Mutating an antibody Fv against an HPt domain-containing protein

A helical tyrosine, its ring set against consecutive prolines of an antibody loop, marked the site on this target, an HPt domain-containing protein from Pseudomonadota. The binder was an antibody Fv, and each round of mutations was made on the best design so far, called the baseline. Every structure and every change in binding described here was computed, not measured.

The target sequence was: MGDEKHLSIIRTSYLRDLQIQFQKEVTELIDIYLHDAKRKIANLHKALLDANYANYIGAVRELRLRSVDVGAIQFSYRCLQLEIAVQEMRLEFIKELTSLLESEFVAVQLALEHLKASKSQKGSYLIKEYS

The starting Fv was: VH: EVQLVESGGGLVQPDGSLRLSCAVSGYTIIDSDVINWIRQTPGKGLEWVASVYGSGLKFYNPSVKGRITISRDGSKNTFYLQMNSLRAEDTAVYYCAKEEPLGIPPALEVWGQGTLVTVSS VL: DIQLTQSPSSLSASVGDRVTITCRASKSLNYFDINLLNWYQQKPGRAPKLLIYAASNLQSGVPSRFSGSGSGTDFTLTISSLQPEDFATYYCQQNILFTSTFGQGTKVEIK

Backbone model:
Amino acid sequence: MGDEKHLSIIRTSYLRDLQIQFQKEVTELIDIYLHDAKRKIANLHKALLDANYANYIGAVRELRLRSVDVGAIQFSYRCLQLEIAVQEMRLEFIKELTSLLESEFVAVQLALEHLKASKSQKGSYLIKEYS
Amino acid sequence: EVQLVESGGGLVQPDGSLRLSCAVSGYTIIDSDVINWIRQTPGKGLEWVASVYGSGLKFYNPSVKGRITISRDGSKNTFYLQMNSLRAEDTAVYYCAKEEPLGIPPALEVWGQGTLVTVSS
Amino acid sequence: DIQLTQSPSSLSASVGDRVTITCRASKSLNYFDINLLNWYQQKPGRAPKLLIYAASNLQSGVPSRFSGSGSGTDFTLTISSLQPEDFATYYCQQNILFTSTFGQGTKVEIK
């Protein structure tokens, strides 16, 4: 009961489908996603600093697609809003949306690390509450 | 279950002020959550008034420019709609509604029952 | 900004009829193959109820006689066999970039 809120952050059926598709351990898939997402967020900041909106929208699009893959649906919607803001030349929203995206990514990372710890622990320990 | 309850409606004279409340129960609002105020008049149907994010970001319909402000009671689960310089056209049932991330995009799934504001001469 | 125009403004139909309601947007609502349009039902004295999200996805608990279709600027809500409980007003809604707009509504009356 207590973890249903984390399920709204990560739709775990997506990770199972991804695991089946690539035949990899879910912990490895999470590590790949987190490493890639952190790099993409850093590229996003550089593109914004440089006013390079072509690179900005490209990085955000890839982040959206990879986040759907791991079931981070709300985070993917934030990425979509950023893509729309650039496409519509509504650049005044980009600072606020980037701030929200960064805050939401912290929650995504926490949820994925929690899931990773749960899969690494064989059943008999409850050592990863409140991760 | 998430529940929203509006209160604070009533009869008010033109140019008066009124503060509406939206109390959220069964769920603690996080930064990415969005509470919307929607009003309904017989002649105009549903009209979006304002949105507030759990983070404090706020957005307003241009039609209420400068007369309406939205706020949150500190970190609590109560949101306010302060309405000033009220006009007859502000007479409506006022709803608060919460976005739910059903997929992309989110939609207004959870609604309160509404509170009536009447601006009369 | 983005205007939504519903047609018709009202209609009367018999139980069992197929009913269609249209919503036209002043600007395309298709972004990256996602149609940012929702449909709501409102019965008298009640808050609106979500029927359809993202143009065509049926909300849980909504009868299968309701369906949504369309893309870009033109969207349709269909009731395949009208029931007495479908007497209501129907609204389309868009929520692009922190703003939200509703159509003016379509009132459906049962003969």

Binder residues carry H: for the heavy chain or L: for the light, and target residues have no prefix. Numbering is sequential along each chain and follows no antibody scheme.

At the start, H:Pro105 and H:Pro106 in CDR-H3 lay against that tyrosine, Tyr77, while CDR-H2 covered Glu96 and Leu100. The light chain spread over hydrophobic Leu80, Ile84, Phe93 and Leu97 and made polar contacts with Glu88.

Round 1 introduced H:Ser32→Gly, H:Ile104→Met and L:Asn95→Asp. Provided these were present, the binder's hold on the target was predicted to tighten. In CDR-H3, isoleucine had rested on Ser76, whereas the longer, flexible methionine also reached Arg64, Tyr77 and Leu80. In CDR-H1, glycine traded serine's contact with Glu104 for backbone hydrogen bonds to Gln74 and Arg78, perhaps because losing the side chain let the loop approach. Its neighbours H:Asp31 and H:Asp33 gained hydrogen bonds to Ser103 and Gln74, respectively. L:Asp95, like the asparagine, only grazed Tyr77. The mutations entered the baseline together, their separate contributions unknown.

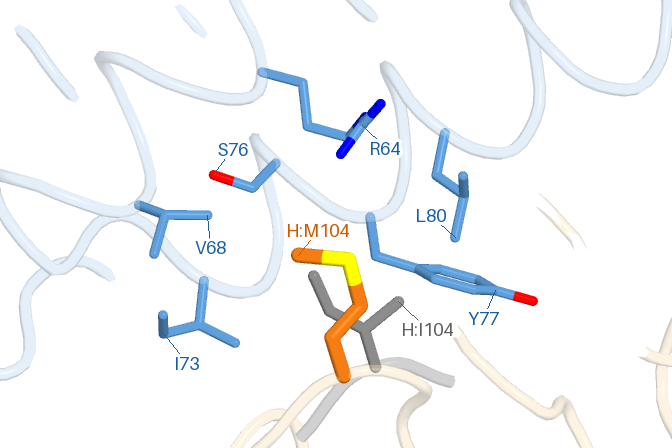
H:Ile104→Met is shown with the old side chain gray, the new one orange, and target residues including Arg64, Ser76, Tyr77 and Leu80 blue. Only one of the repeated predictions is pictured each time, with dashes for its possible hydrogen bonds; some don't hold up in repeat predictions, and the text doesn't count them.

Round 2 combined H:Ile30→Gly, H:Phe59→Lys and L:Ile96→Met. What they produced was much weaker predicted binding. In the baseline, H:Ile30 had touched Ile9, H:Phe59 in CDR-H2 had lain against Phe93, and L:Ile96 had skimmed Ile84. The variant could not be placed reliably, so its contacts were unknown. Replacing an aromatic partner of Phe93 with a charged side chain was one plausible cost.

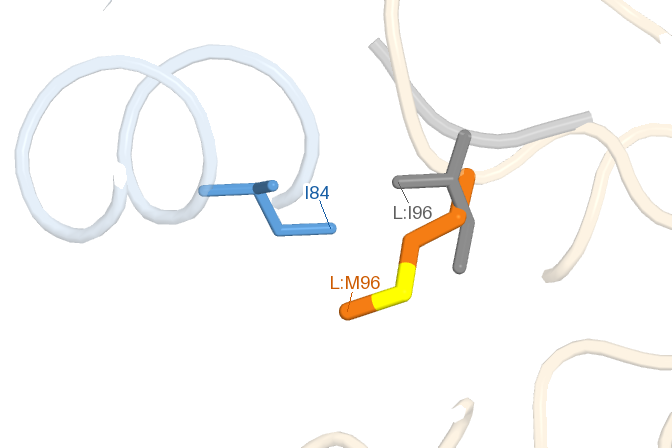
L:Ile96→Met is overlaid on the baseline pose beside Ile84.

Round 3 tested H:Gly103→Gln, L:Ile34→Val and L:Phe98→Leu on the target: probable impairment, and a large one. H:Gly103 had sat at the edge of Ile73, L:Ile34 against Leu80, and L:Phe98 among Gln81, Phe93 and Leu97. No dependable pose emerged, though the smaller light-chain side chains may have left this largely hydrophobic surface poorly covered.

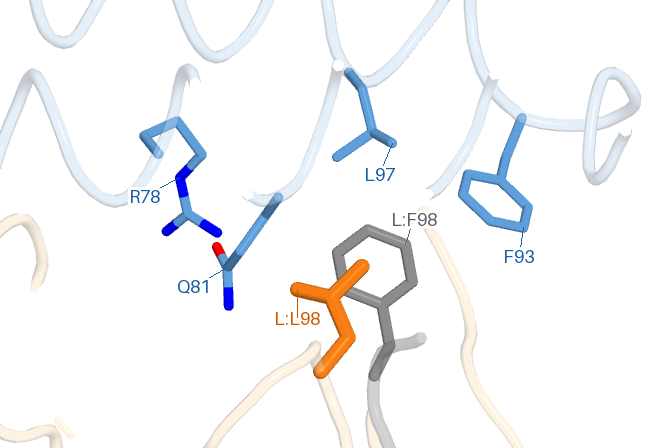
L:Phe98→Leu is shown with Arg78, Gln81, Phe93 and Leu97.

In round 4, in the presence of H:Gly32→Ser, H:Pro101→Leu and L:Leu97→Tyr, modelled binding appeared greatly diminished. The glycine had bonded to Gln74 and Arg78, the proline had rested on Gln74, and the CDR-L3 leucine had fitted among Ile84, Ala85, Glu88 and Arg90. Every replacement was bulkier, but without a trustworthy structure, crowding remained a guess.

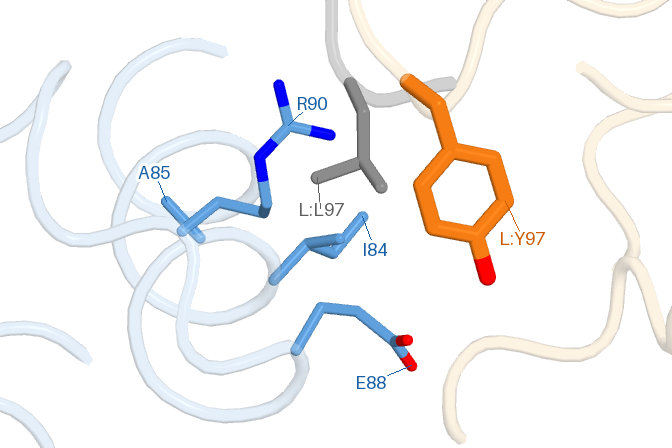
L:Leu97→Tyr is overlaid on the baseline pose among Ile84, Ala85, Glu88 and Arg90.

After H:Gly26→Glu, H:Met104→Tyr and L:Phe32→Ile in round 5, predicted binding was worse than that of the baseline. The tyrosine kept Ser76, Tyr77 and Leu80 but exchanged Arg64 for Ile73. L:Ile32 retained Leu80 and Glu83 and picked up Arg64, while heavy position 26 stayed off the target. CDR-H1 lost its Ile9 contact and its hydrogen bonds to Gln74, suggesting that the cost lay partly away from the mutated sites.

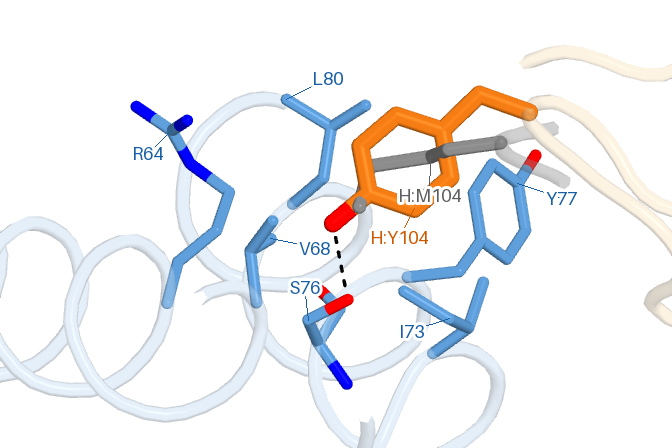
H:Met104→Tyr is shown with Arg64, Ile73, Ser76, Tyr77 and Leu80.

Round 6 paired H:Gly103→Asp with L:Ile96→Gly. In terms of predicted binding, they made the binder far inferior to the baseline. The aspartate formed a salt bridge with Arg11, where glycine had merely brushed Ile73, and light position 96 remained marginal to Ile84. However, H:Met104 left Ser76 and Leu80, and H:Ile30 left Ile9. The new charge pair apparently could not repay the lost packing.

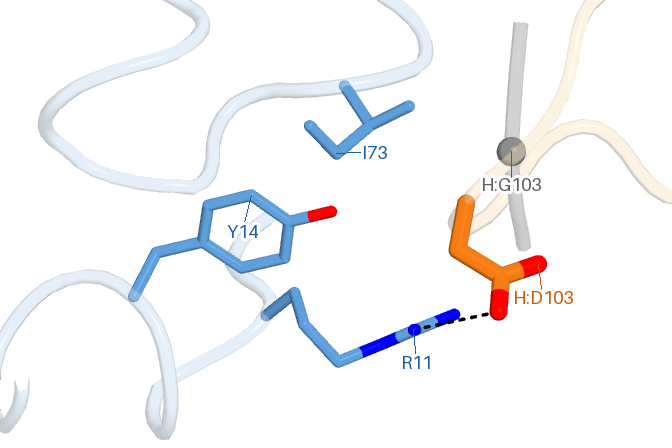
H:Gly103→Asp is shown with Arg11, Tyr14 and Ile73.

Round 7 brought H:Gly26→Asn, H:Met104→Trp and L:Ile34→Glu. With these present, the binder's hold was expected to loosen sharply. Of methionine's partners, tryptophan kept only Tyr77. The glutamate, poorly suited to a hydrophobic neighbour, lost isoleucine's contact with Leu80, and heavy position 26 again engaged nothing. The binder shifted, gaining contacts with Arg64, Arg90 and Phe93 but losing the CDR-H1 bonds to Gln74. Together with round 5, this suggested that rigid rings fitted heavy position 104 less well than a flexible chain.

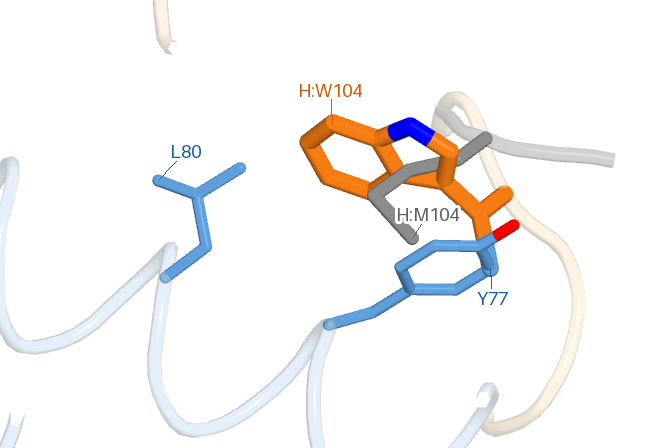
H:Met104→Trp is shown with Tyr77 and Leu80, the earlier binder overlaid on the variant's pose.

What H:Ile29→Phe and H:Ile30→Gly produced in round 8 was essentially unaltered predicted binding. Neither residue at heavy position 29 made lasting contact. The glycine gave up Ile9 and only grazed Lys5, and H:Asp33 lost its bond to Gln74. These losses were apparently tolerable, so H:Ile30→Gly alone was unlikely to explain round 2. The pair was not adopted in this round.

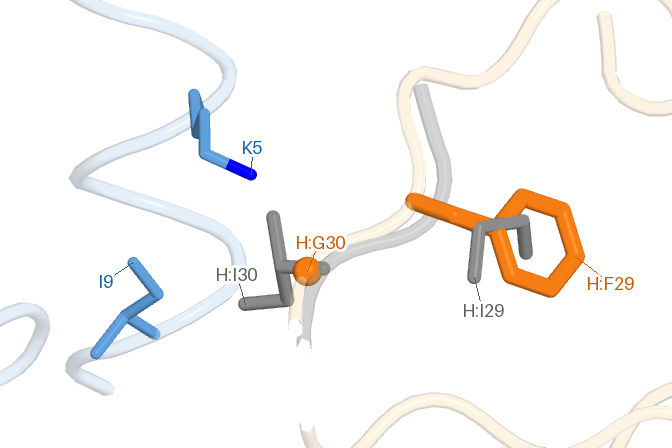
H:Ile29→Phe and H:Ile30→Gly are shown with Lys5 and Ile9.

Round 9 tried H:Asp33→Ser, H:Leu57→Val and H:Leu102→Gln on the target: probable severe impairment. Serine lacked aspartate's hydrogen bond to Gln74. In CDR-H2, leucine had covered Glu96 and Leu100, but the shorter valine scarcely reached Glu96. H:Gln102 replaced a faint Arg11 contact with a hydrogen bond to the Ser8 backbone. Because round 8 had tolerated losing the same Gln74 bond, that loss seemed an insufficient explanation.

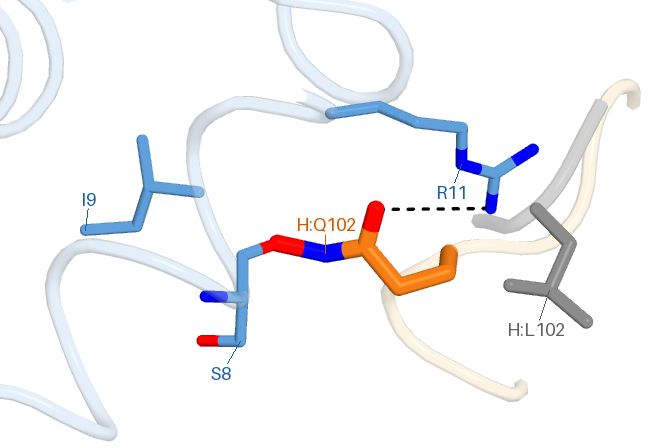
H:Leu102→Gln is shown with Ser8, Ile9 and Arg11.

In round 10, with H:Leu102→Gln, H:Pro106→Gly and L:Leu36→Val present, computed binding appeared much diminished. The glutamine met Ser8 and made a backbone hydrogen bond to Arg11, but glycine abandoned Tyr77, and valine lost leucine's light touch on Leu80 and Ile84. Nearby contacts rearranged: H:Glu99 gained a salt bridge with Arg78, while H:Gly32 and H:Pro101 lost their hold on Gln74. Swapping rigid proline for flexible glycine may have unsettled CDR-H3.

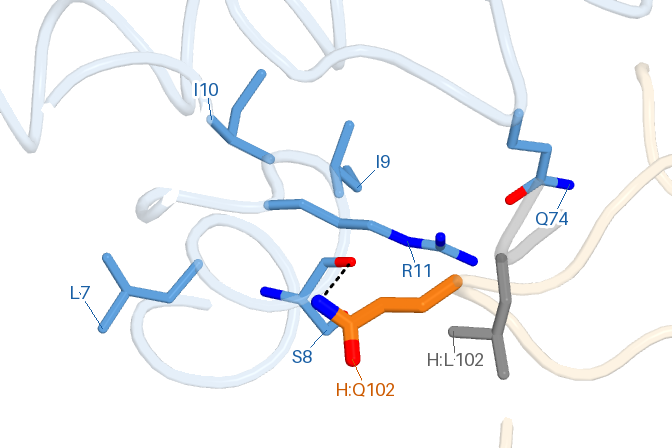
H:Leu102→Gln is shown with Ser8, Arg11 and Gln74, the earlier binder overlaid on the variant's pose.

Round 11 combined H:Ile29→Phe, H:Ile30→Gly and H:Gly103→Leu. Predicted binding afterwards was better than that of the baseline. The new residues themselves touched little: H:Phe29 and H:Gly30 skimmed Lys5, with the Ile9 contact gone, and H:Leu103 brushed Arg11 as well as Ile73. Around them, however, Lys5 gained a backbone hydrogen bond from H:Thr28 and a salt bridge with H:Asp33, and H:Pro101 reached Ser8, although H:Phe59 left Phe93. Since only H:Gly103→Leu distinguished this variant from round 8, it made the difference in this setting, possibly by restricting the loop's shape. All three mutations were carried forward.

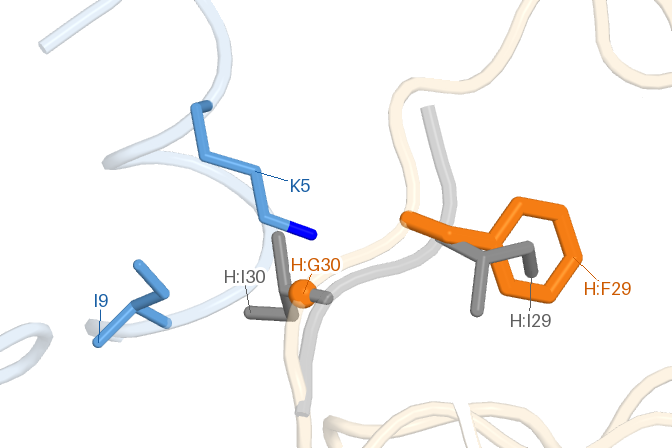
H:Ile29→Phe and H:Ile30→Gly are drawn beside Lys5 and Ile9.

Round 12 introduced H:Pro101→Lys and L:Asp95→Pro, which in terms of expected binding left the binder far inferior to the baseline. Lysine preserved proline's contacts with Ser8 and Gln74 and added Ile9, and light position 95 kept a backbone hydrogen bond that the baseline now made to Tyr77. These local contacts did not explain the result. Elsewhere, H:Tyr27 lost Ser8 and H:Asp33 lost Lys5 and Gln74, hinting that CDR-H1 had been disturbed.

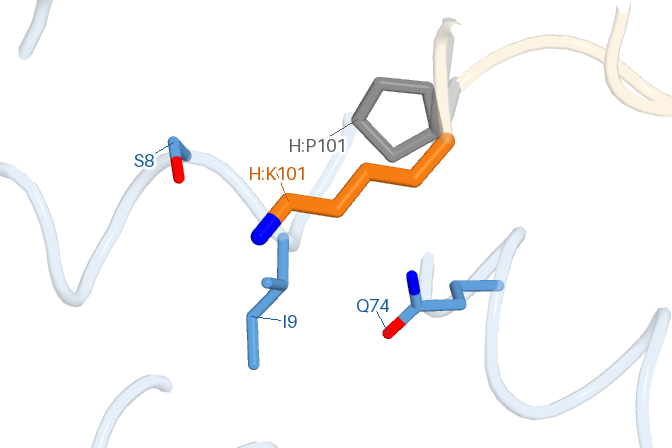
H:Pro101→Lys is shown with Ser8, Ile9 and Gln74.

Round 13 made H:Gly32→Ser, H:Pro101→Ala and H:Leu102→Ile. Provided these were present, the hold was predicted to loosen greatly. Serine bonded to Gln74 and Glu104 but lacked glycine's bond to Arg78. Alanine still touched Gln74, yet lost Ser8 and the bond between its backbone and that of Gln74. Leucine had by now engaged Ser8, Arg11 and Ile73, whereas isoleucine, which branches nearer the backbone, kept only Ser8. Even modest changes of shape seemed costly here.

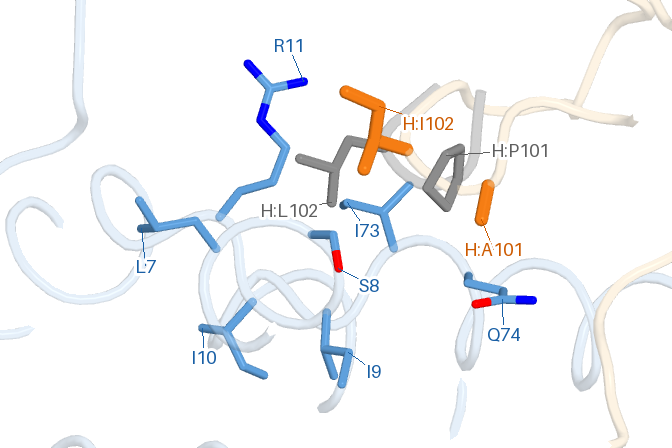
H:Pro101→Ala and H:Leu102→Ile are shown with Ser8, Arg11, Ile73 and Gln74.

What H:Ser55→Tyr, H:Pro105→Asn and L:Tyr31→Thr produced in round 14 was far weaker modelled binding. H:Tyr55 spread over Ser99, Leu100 and Ser103, where serine had hardly met Leu100, and H:Asn105 stayed on Tyr77. But L:Thr31, though it touched Leu80 and Ile84, lost tyrosine's packing and hydrogen bond at Glu88. H:Met104 also came away from Arg64, Ser76 and Tyr77, perhaps because the adjacent proline had been positioning it.

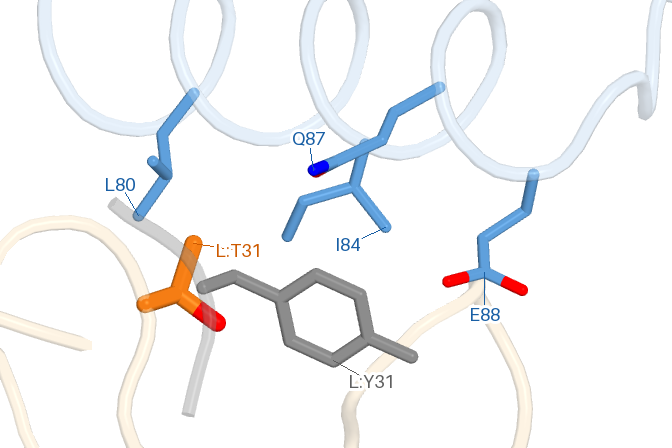
L:Tyr31→Thr is shown with Leu80, Ile84, Gln87 and Glu88.

Round 15 tested H:Pro105→Asp, H:Pro106→Glu and L:Leu36→Gln on the target: probable impairment, by a wide margin. Both prolines had pressed against Tyr77. The aspartate now hardly reached it, while the glutamate stayed and added a salt bridge with Arg78. L:Gln36 traded faint hydrophobic contacts for a hydrogen bond to Tyr77, but H:Tyr27 lost Ser8 and L:Phe32 lost Gln87. Removing loop rigidity and stripping water from charged groups may have cost more than the new bonds returned.

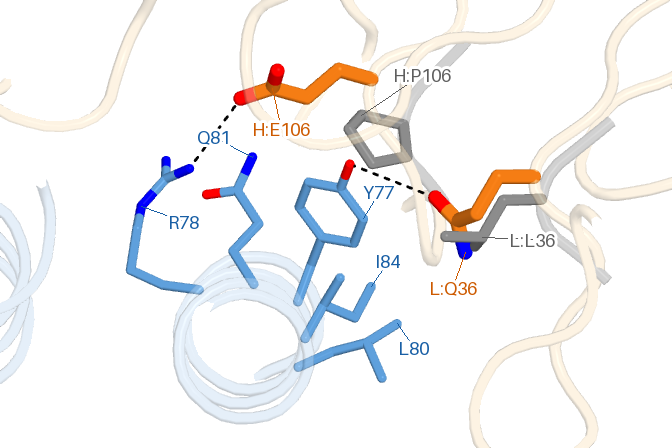
H:Pro106→Glu and L:Leu36→Gln are shown with Tyr77, Arg78, Leu80, Gln81 and Ile84.

In round 16, in the presence of H:Gly32→Trp, H:Pro106→Phe and L:Phe98→Gln, predicted binding appeared severely diminished. The model settled on no reliable arrangement, leaving only the old contacts as clues. Large rings may not have fitted where glycine approached Gln74 and Arg78 or where proline met Tyr77, and polar glutamine was probably a poor partner for Phe93 and Leu97.

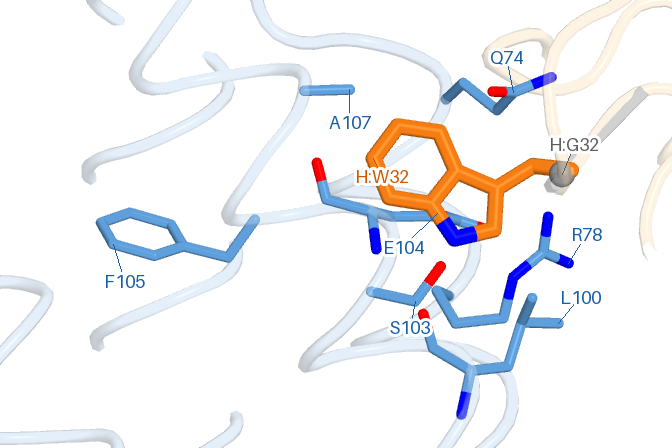
H:Gly32→Trp is overlaid on the baseline pose near Gln74, Arg78, Leu100, Ser103 and Glu104.

After H:Asp31→Asn and H:Ala107→Gly in round 17, predicted binding was better than that of the baseline. Asparagine kept aspartate's packing and hydrogen bond at Ser103, heavy position 107 remained off the target, and H:Phe59 regained Phe93. The contacts explained little. Removing a negative charge near Glu104 or relaxing the base of CDR-H3 might have helped, but neither mutation was tested alone. Both were kept.

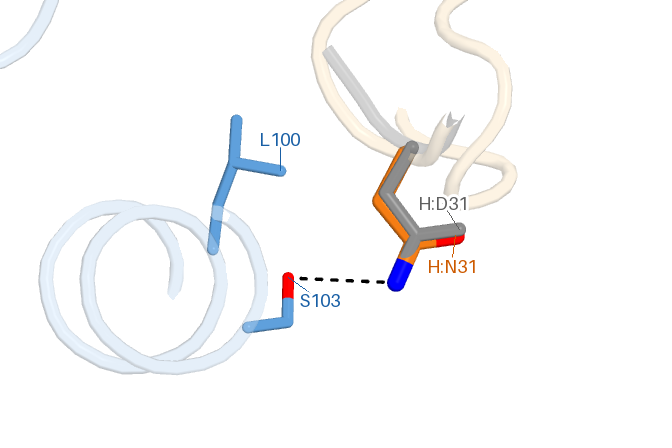
H:Asp31→Asn is shown with Leu100 and Ser103.

The round 17 design was the best overall, with a confidently modelled interface and far better predicted binding than the start. It carried H:Ile29→Phe, H:Ile30→Gly, H:Asp31→Asn, H:Ser32→Gly, H:Gly103→Leu, H:Ile104→Met, H:Ala107→Gly and L:Asn95→Asp.

Its sequence was: VH: EVQLVESGGGLVQPDGSLRLSCAVSGYTFGNGDVINWIRQTPGKGLEWVASVYGSGLKFYNPSVKGRITISRDGSKNTFYLQMNSLRAEDTAVYYCAKEEPLLMPPGLEVWGQGTLVTVSS VL: DIQLTQSPSSLSASVGDRVTITCRASKSLNYFDINLLNWYQQKPGRAPKLLIYAASNLQSGVPSRFSGSGSGTDFTLTISSLQPEDFATYYCQQDILFTSTFGQGTKVEIK

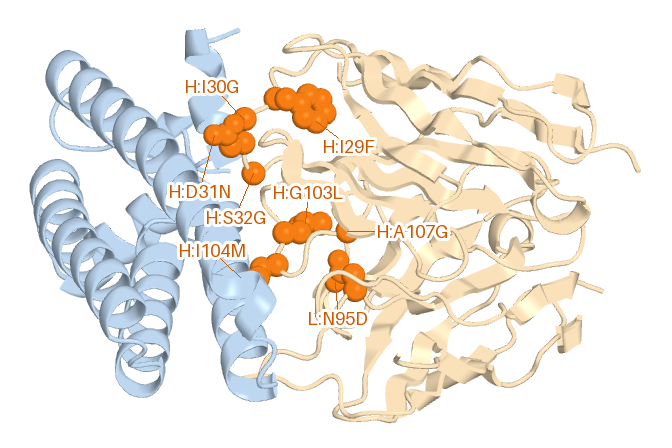
The whole final complex is shown with the target pale blue, the binder pale orange, and side chains that differ from the start as orange spheres.

Although most evidence came from grouped mutations, the predictions favored a shaped, nonpolar CDR-H3. H:Pro105 and H:Pro106 sat on Tyr77, H:Pro101 on Gln74, and H:Leu102 against Ser8, Arg11 and Ile73. Leucine was preferred at heavy position 103, and flexible H:Met104 spanned Arg64, Ser76, Tyr77 and Leu80. In CDR-H1 they favored small or polar residues: H:Gly32 beside Gln74 and Arg78, acidic H:Asp33 for Lys5, and H:Asn31 for Ser103. The hydrophobic face was best served by full-sized nonpolar partners, with H:Tyr53 and H:Leu57 on Leu100, L:Phe32 and L:Ile34 on Leu80, L:Leu97 on Ile84, and H:Phe59 and L:Phe98 on Phe93, while L:Lys27 and L:Tyr31 bonded to Glu88.

The predictions disfavored variants that put a side chain at heavy position 32 or a ring at heavy position 104, replaced CDR-H3 prolines, or made the cover over that hydrophobic face smaller or more polar. A new salt bridge or hydrogen bond was not enough when the surrounding fit was lost.